Target, the bacterial ribonuclease VapC: MFVDASALVAMLTNEDDAADLAQRLSQTSKRLTTPIAIFETAAAVARVLDLPFDEAREAVETFLQLLNVQVLALPPRASTLALEAFERYGKGRGHPAQLNMGACFSYACARYYRMPLLYKCDDLRQTDIERG

Starting design, a 94-residue minibinder: SRIRRRRRAISAARSGLNRLKDWPNLTPEEIEELLAEAKDVAERLKELLEEEEEEDDDEEDEEERREVRRLVRYFPRLLSVIIVFLSSYRAQQQ

The site is mostly helical. Its center is a hydrophobic patch formed by the target's Met11, Leu25, Phe63, Leu66 and Leu67, with Gln23, Ser26 and Gln27 at one end and Asp50, Glu55 and Glu58 at the other. The starting binder lays its third helix along this surface, while its first helix and the following loop meet the target around Leu66. All structures and binding effects here are computational predictions, with no experimental measurement behind them. Each round is compared with the parent, the best design up to that point.

Round 1 changes leucine 17 to tryptophan and arginine 77 to methionine, and the pair is predicted to destabilize the complex severely. In the parent, Leu17 of the first helix rests on the target's Leu66, and Arg77 of the third lies against the target's Asn14. The variant cannot be placed reliably, so added bulk at one position and lost charge at the other both remain possible causes.

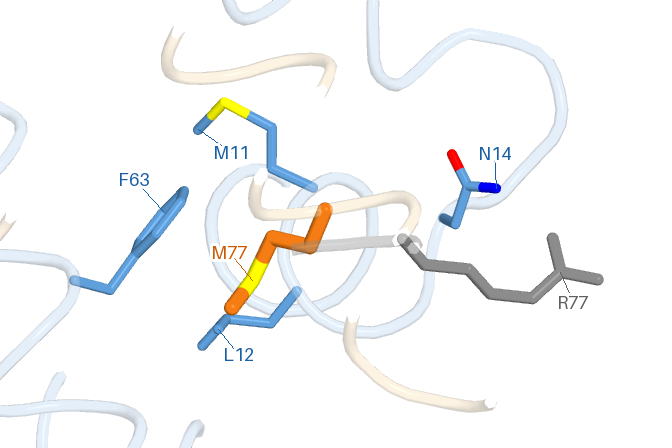
Arginine 77 to methionine, overlaid on the parent's pose near the target's Met11, Leu12, Asn14 and Phe63, with the old side chain gray, the new one orange and target residues blue. In every panel, a dashed line is a polar contact in that particular model; only those that persist from model to model count as bonds in the text.

In round 2, phenylalanine 85 to leucine sends computed binding sharply down. The parent's ring, on the third helix, sits among the target's Leu25, Ser26, Arg31 and Leu67, and with leucine the binding mode becomes uncertain. Leucine is hydrophobic too, which suggests that this pocket depends on the ring's size and flat shape.

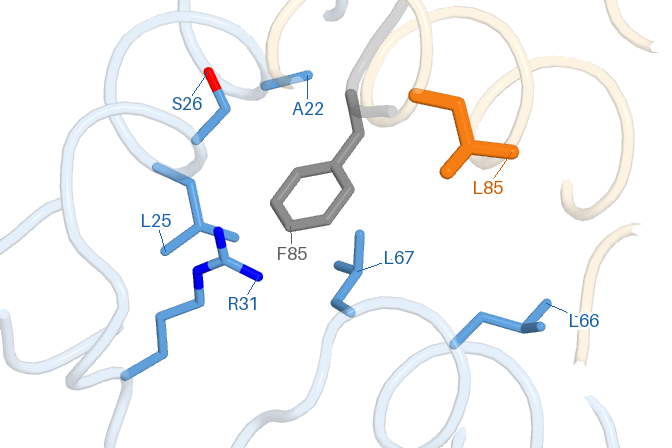
Phenylalanine 85 to leucine, with the target's Leu25, Ser26, Arg31 and Leu67.

Round 3 combines arginine 70 to tyrosine with phenylalanine 85 to tyrosine and is far inferior by the score. The parent's Arg70, on the third helix, hydrogen bonds to the backbone of the target's Asp50. No dependable pose emerges for the variant. A hydroxyl may fit poorly in the Phe85 pocket, but neither mutation is tested alone.

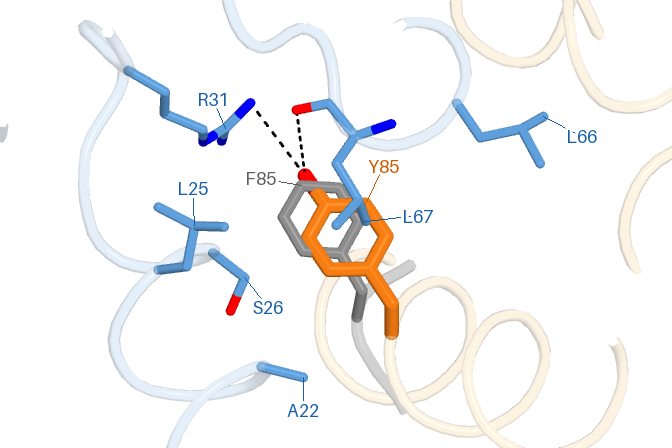
Phenylalanine 85 to tyrosine, with the target's Leu25, Ser26, Arg31 and Leu67.

With leucine 17 to arginine and glutamine 92 to glutamate, round 4 is predicted to bind much worse. Arg17 only grazes the target's Thr62 and Leu66, whereas leucine sat firmly against Leu66. Glu92, late in the third helix, keeps glutamine's contact with the target's Gln27. Weaker hydrophobic packing at position 17 is a plausible cost, though the new charges could also matter.

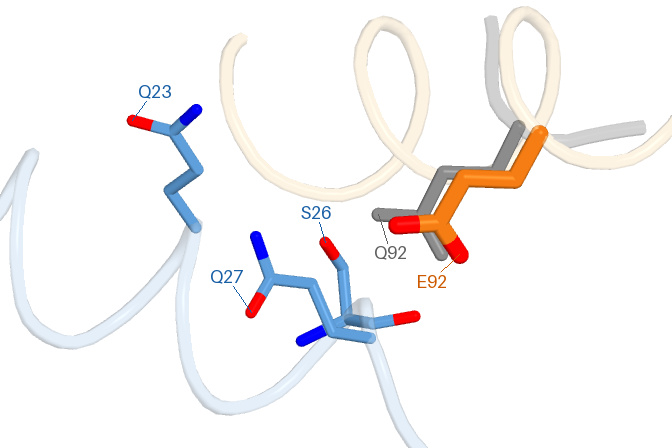
Glutamine 92 to glutamate, with the target's Gln23, Ser26 and Gln27.

Round 5, proline 24 to arginine with leucine 78 to glutamine, is computed to be favorable. Pro24, in the loop, has no consistent partner, whereas arginine reaches the target's Asn68. Gln78, on the third helix, trades leucine's packing against the target's Phe63 for light contact with Ala59, Thr62, Phe63 and Leu66. The binder's Tyr74 also gains the target's Ala59. Either mutation could carry the benefit, and both enter the parent.

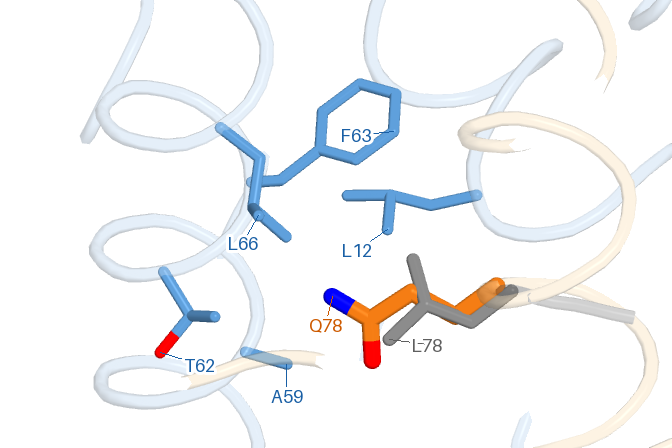
Leucine 78 to glutamine, with the target's Ala59, Thr62, Phe63 and Leu66.

Glutamine 78 to lysine and phenylalanine 85 to aspartate, in round 6, are predicted to destabilize the complex greatly. The model cannot settle on a placement. The parent's Gln78 lies near the target's Phe63 and its Phe85 near Leu25 and Leu67, so both new charges probably face surroundings that compensate poorly for lost water.

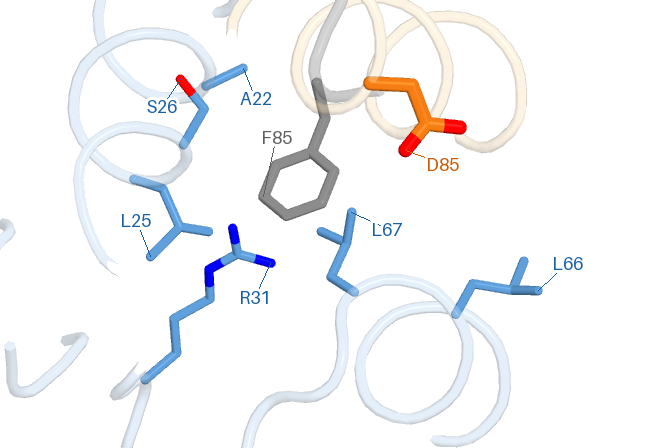
Phenylalanine 85 to aspartate, with the target's Leu25, Ser26, Arg31 and Leu67.

Round 7 takes leucine 17 to tyrosine and tyrosine 74 to leucine, and computed binding falls steeply. Tyr17 keeps the target's Leu66 and adds Thr62, while position 74, on the third helix, keeps the target's Ala59 and exchanges Leu49 for Leu51. The binder's Arg24 and Arg73 even gain hydrogen bonds, so the contacts do not explain the loss.

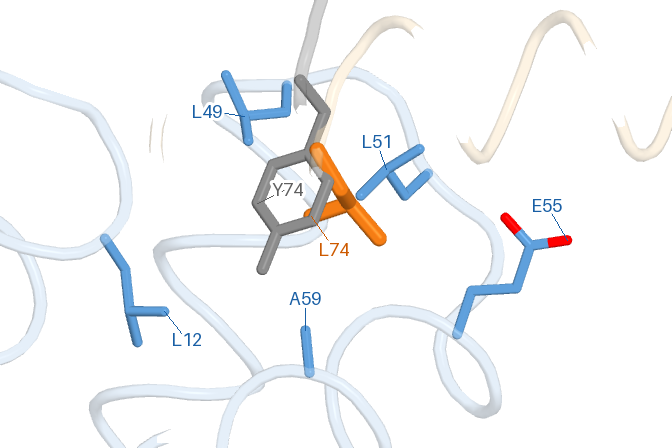
Tyrosine 74 to leucine, with the target's Leu49, Leu51 and Ala59.

In round 8, isoleucine 82 to alanine with phenylalanine 85 to leucine is computed to be highly unfavorable. Ile82, a helical turn from Phe85, covers the target's Phe63, Leu66 and Leu67 in the parent. Shrinking both presumably leaves the central patch underfilled, and the pose is unresolved. Leu85 was already damaging alone, so alanine's share is unknown.

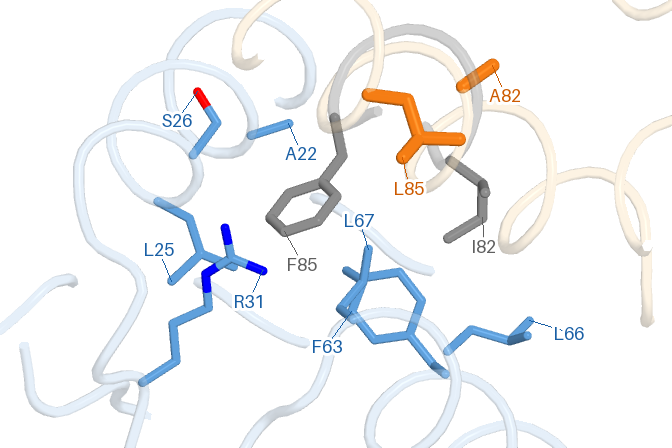
Isoleucine 82 to alanine and phenylalanine 85 to leucine, with the target's Leu25, Phe63, Leu66 and Leu67.

Round 9 changes only aspartate 22 to proline and is predicted to bind far worse. Asp22 ends the first helix and has no lasting contact with the target, yet the variant finds no reliable binding mode. Proline restricts the backbone and lacks an amide hydrogen, so it may displace the binder's neighboring Lys21 and Trp23, which both engage the target's Leu66.

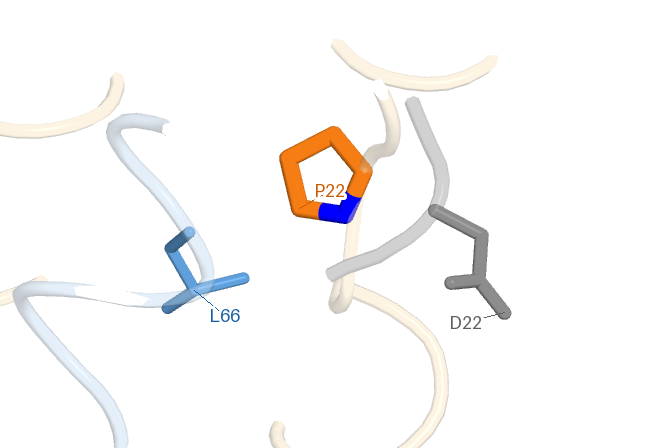
Aspartate 22 to proline, with the target's Leu66.

Round 10, glutamate 67 to aspartate plus phenylalanine 85 to lysine, is markedly inferior by the score. The parent's Glu67, on the third helix, lies near the target's like-charged Glu55, and aspartate keeps that charge. Lysine removes the ring and would bring a positive charge toward the target's Arg31. That seems the likelier problem, but the placement is too uncertain to tell.

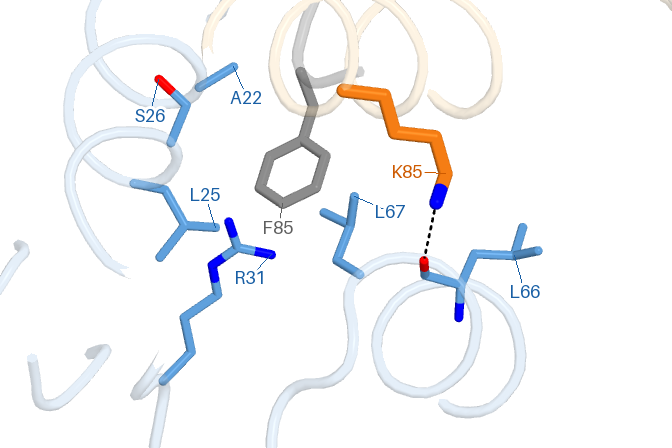
Phenylalanine 85 to lysine, with the target's Leu25, Ser26, Arg31 and Leu67.

Computed binding drops heavily in round 11, with tyrosine 74 to glutamate and phenylalanine 85 to tryptophan. Glutamate replaces a ring that lies against the target's Leu49 and Ala59, near its acidic residues, and tryptophan may overfill the Phe85 pocket. Without a trustworthy pose, these effects cannot be separated.

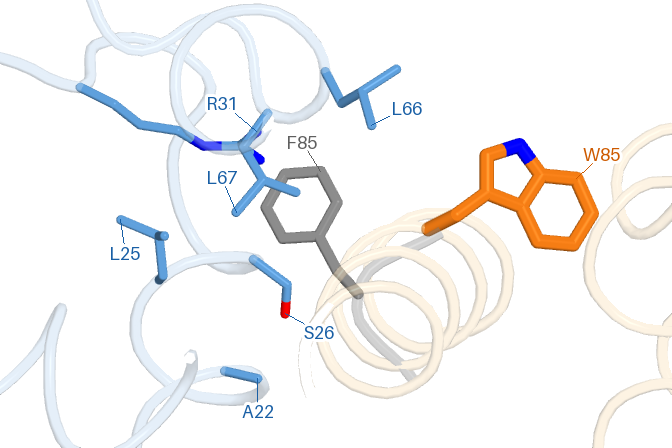
Phenylalanine 85 to tryptophan, with the target's Leu25, Ser26, Arg31 and Leu67.

Round 12 mutates arginine 70 to serine, which is predicted to stabilize the complex. Arginine contacted the target's Asp50 and Leu51, while serine sits against Glu55. The binder's Arg73 takes over the hydrogen bond to the Asp50 backbone, and its Arg14, on the first helix, forms a salt bridge with the target's Glu58. Leu17 shifts from the target's Leu66 to Thr62. The shorter side chain apparently lets the binder reseat with other arginines better placed. Ser70 is carried forward.

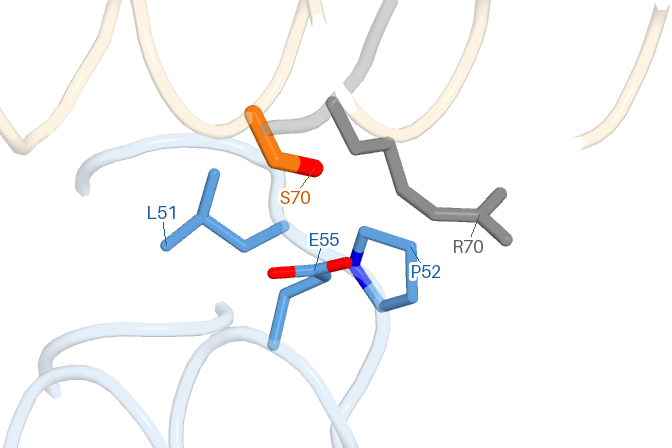
Arginine 70 to serine, with the old binder overlaid on the new pose beside the target's Leu51, Pro52 and Glu55.

Leucine 20 to phenylalanine and serine 70 to alanine make round 13 strongly unfavorable in the computation. Position 20, on the first helix, only brushes the target's Leu66 before and after. Ala70 leaves the target's Glu55 for faint contact with Leu49, Asp50 and Leu51. The binder's Arg73 loses its hydrogen bond and salt bridge to Asp50, which may outweigh the packing gained elsewhere.

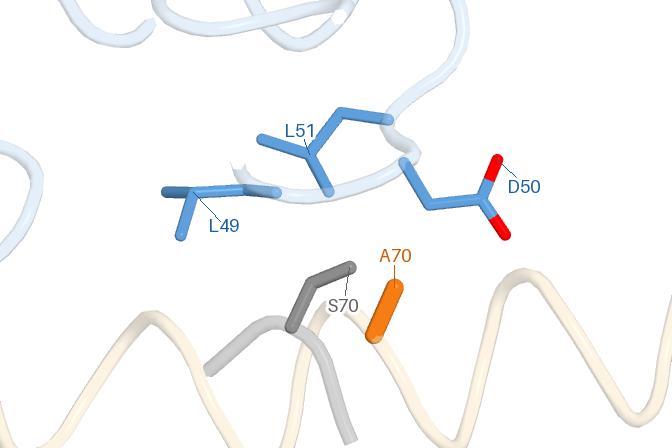
Serine 70 to alanine, with the old binder overlaid on the new pose beside the target's Leu49, Asp50 and Leu51.

Round 14 pairs arginine 14 to asparagine with glutamine 78 to serine and is predicted to bind much more weakly. In the parent, Arg14 bridges the target's Glu55 and Glu58, and Gln78 hydrogen bonds to the backbone of the target's Ala59. The shorter, neutral replacements probably cannot keep these interactions, and no clear pose is found.

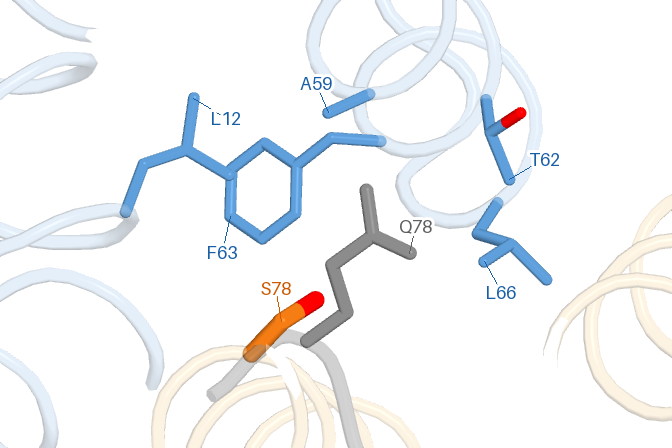
Glutamine 78 to serine, with the target's Ala59, Thr62 and Phe63.

In round 15, leucine 20 to methionine is inferior by the score. Either side chain just skims the target's Leu66, so the effect looks indirect. The binder's Ser70 moves off the target's Glu55 and hydrogen bonds to the Asp50 backbone, while Arg73 loses that bond. Leu20 may help set how the binder's helices sit together.

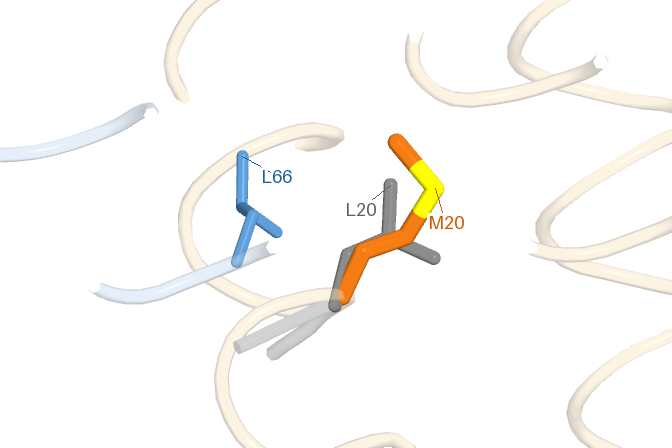
Leucine 20 to methionine, with the target's Leu66.

Round 16 brings isoleucine 82 to methionine and tyrosine 89 to tryptophan, and computed binding goes up. Ile82 by now contacts only the target's Leu66, whereas the longer, flexible methionine reaches Leu67 as well. The binder's Leu17 also regains Leu66. Position 89, on the third helix, stays in marginal contact with the target's Ser26. Fuller hydrophobic coverage is a reasonable explanation, though neither mutation is isolated. Both join the parent.

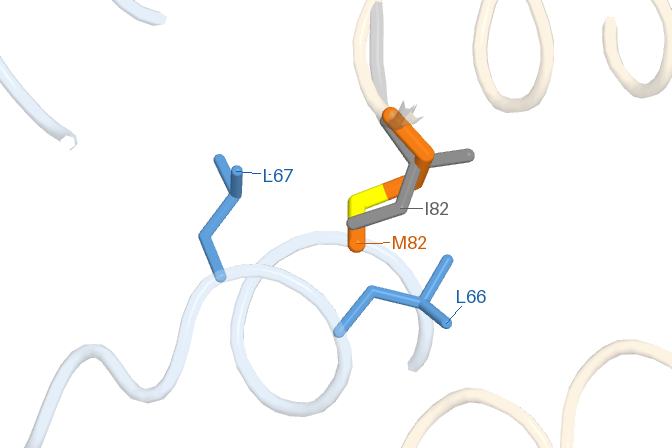
Isoleucine 82 to methionine, with the target's Leu66 and Leu67.

Round 17, leucine 17 to isoleucine with glutamine 92 to methionine, is predicted to destabilize the complex substantially. Ile17 keeps the target's Leu66 but loses Thr62. Met92 still lies against the target's Ser26 and Gln27, but lacks the amide that hydrogen bonded to Ser26's backbone and side chain. The binder's Arg73 also lets go of the target's Asp50, so polar losses at both ends of the site may contribute.

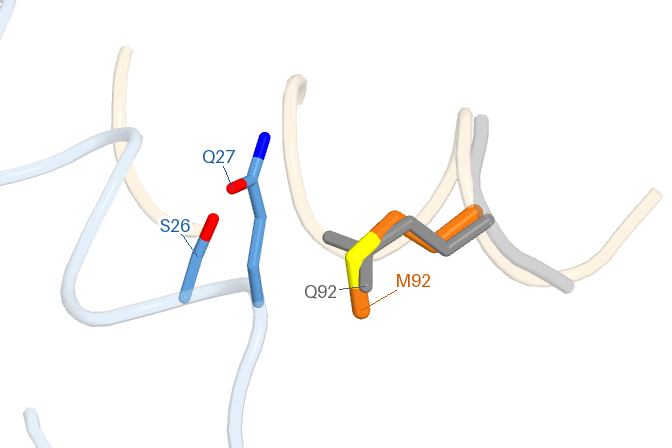
Glutamine 92 to methionine, with the target's Ser26 and Gln27.

For round 18, arginine 14 to tyrosine with leucine 20 to valine is computed to be very unfavorable. Tyrosine cannot form arginine's salt bridges with the target's Glu55 and Glu58, and valine shortens a residue that already has little contact with the target's Leu66. The pose is in doubt, and either change could be responsible.

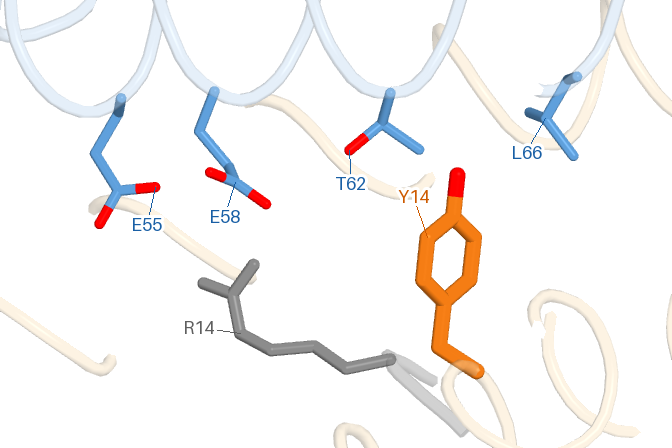
Arginine 14 to tyrosine, overlaid on the parent's pose near the target's Glu55 and Glu58.

Round 19 changes leucine 17 to phenylalanine and arginine 66 to asparagine, and is predicted to bind worse. Phe17 preserves the contacts with the target's Thr62 and Leu66, but position 66, on the third helix, loses the target's Pro52. Hydrogen bonds from the binder's Arg24 and Ser88 to the target's Asn68 and Ser26, respectively, also disappear, perhaps through a small overall shift.

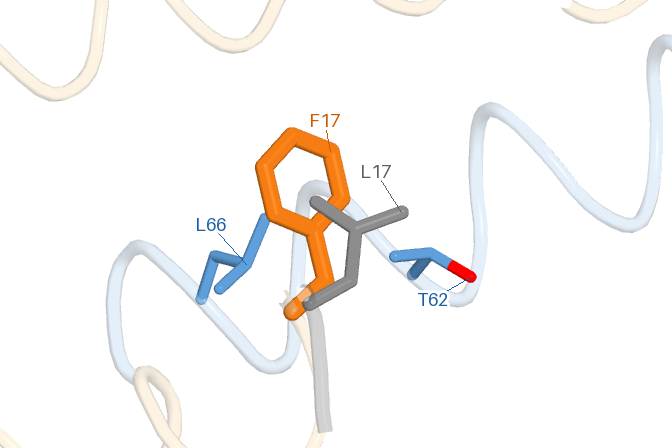
Leucine 17 to phenylalanine, with the target's Thr62 and Leu66.

The best design comes from round 16 and carries Arg24, Ser70, Gln78, Met82 and Trp89. Its interface is modelled with confidence, and it is predicted to bind far better than the starting design.

Final design: SRIRRRRRAISAARSGLNRLKDWRNLTPEEIEELLAEAKDVAERLKELLEEEEEEDDDEEDEEERREVRSLVRYFPRQLSVMIVFLSSWRAQQQ

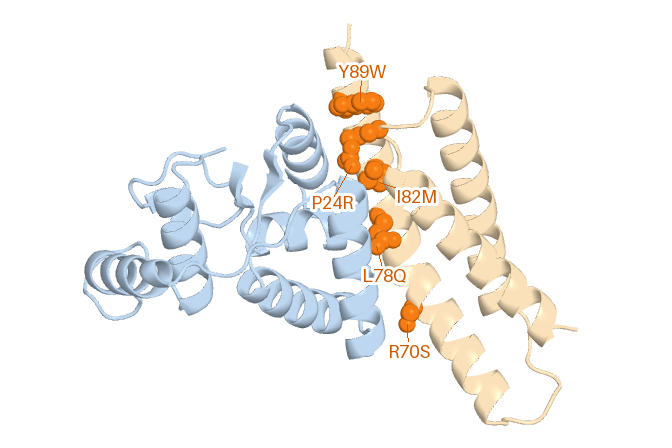
The final complex, with the target pale blue, the binder pale orange and the side chains that differ from the start as orange spheres.

Against this target, the predictions favor a hydrophobic center held by polar contacts at its edges. In the center, the binder's Phe85 fills the pocket by the target's Leu25, Arg31 and Leu67, and every variant replacing it loses its pose. The binder's Val81, Met82 and Leu17 cover the target's Met11, Phe63, Leu66 and Leu67, with Tyr74 alongside on Leu51 and Ala59. Glutamine at binder position 78 can lie by this patch while hydrogen bonding to the target's backbone.

At the acidic end, the predictions favor arginines at binder positions 14 and 73, facing the target's Glu55, Glu58 and Asp50, with a small serine at 70. Elsewhere they favor hydrogen-bonding side chains: the binder's Ser88 and Gln92 for the target's Ser26, and its Arg24 for the target's Asn68. They argue against proline at binder position 22, replacing Leu20, and shrinking or charging the central hydrophobic residues. Because most mutations come in pairs, the firmest evidence on individual positions is for Phe85, Ser70, Leu20 and avoiding Pro22.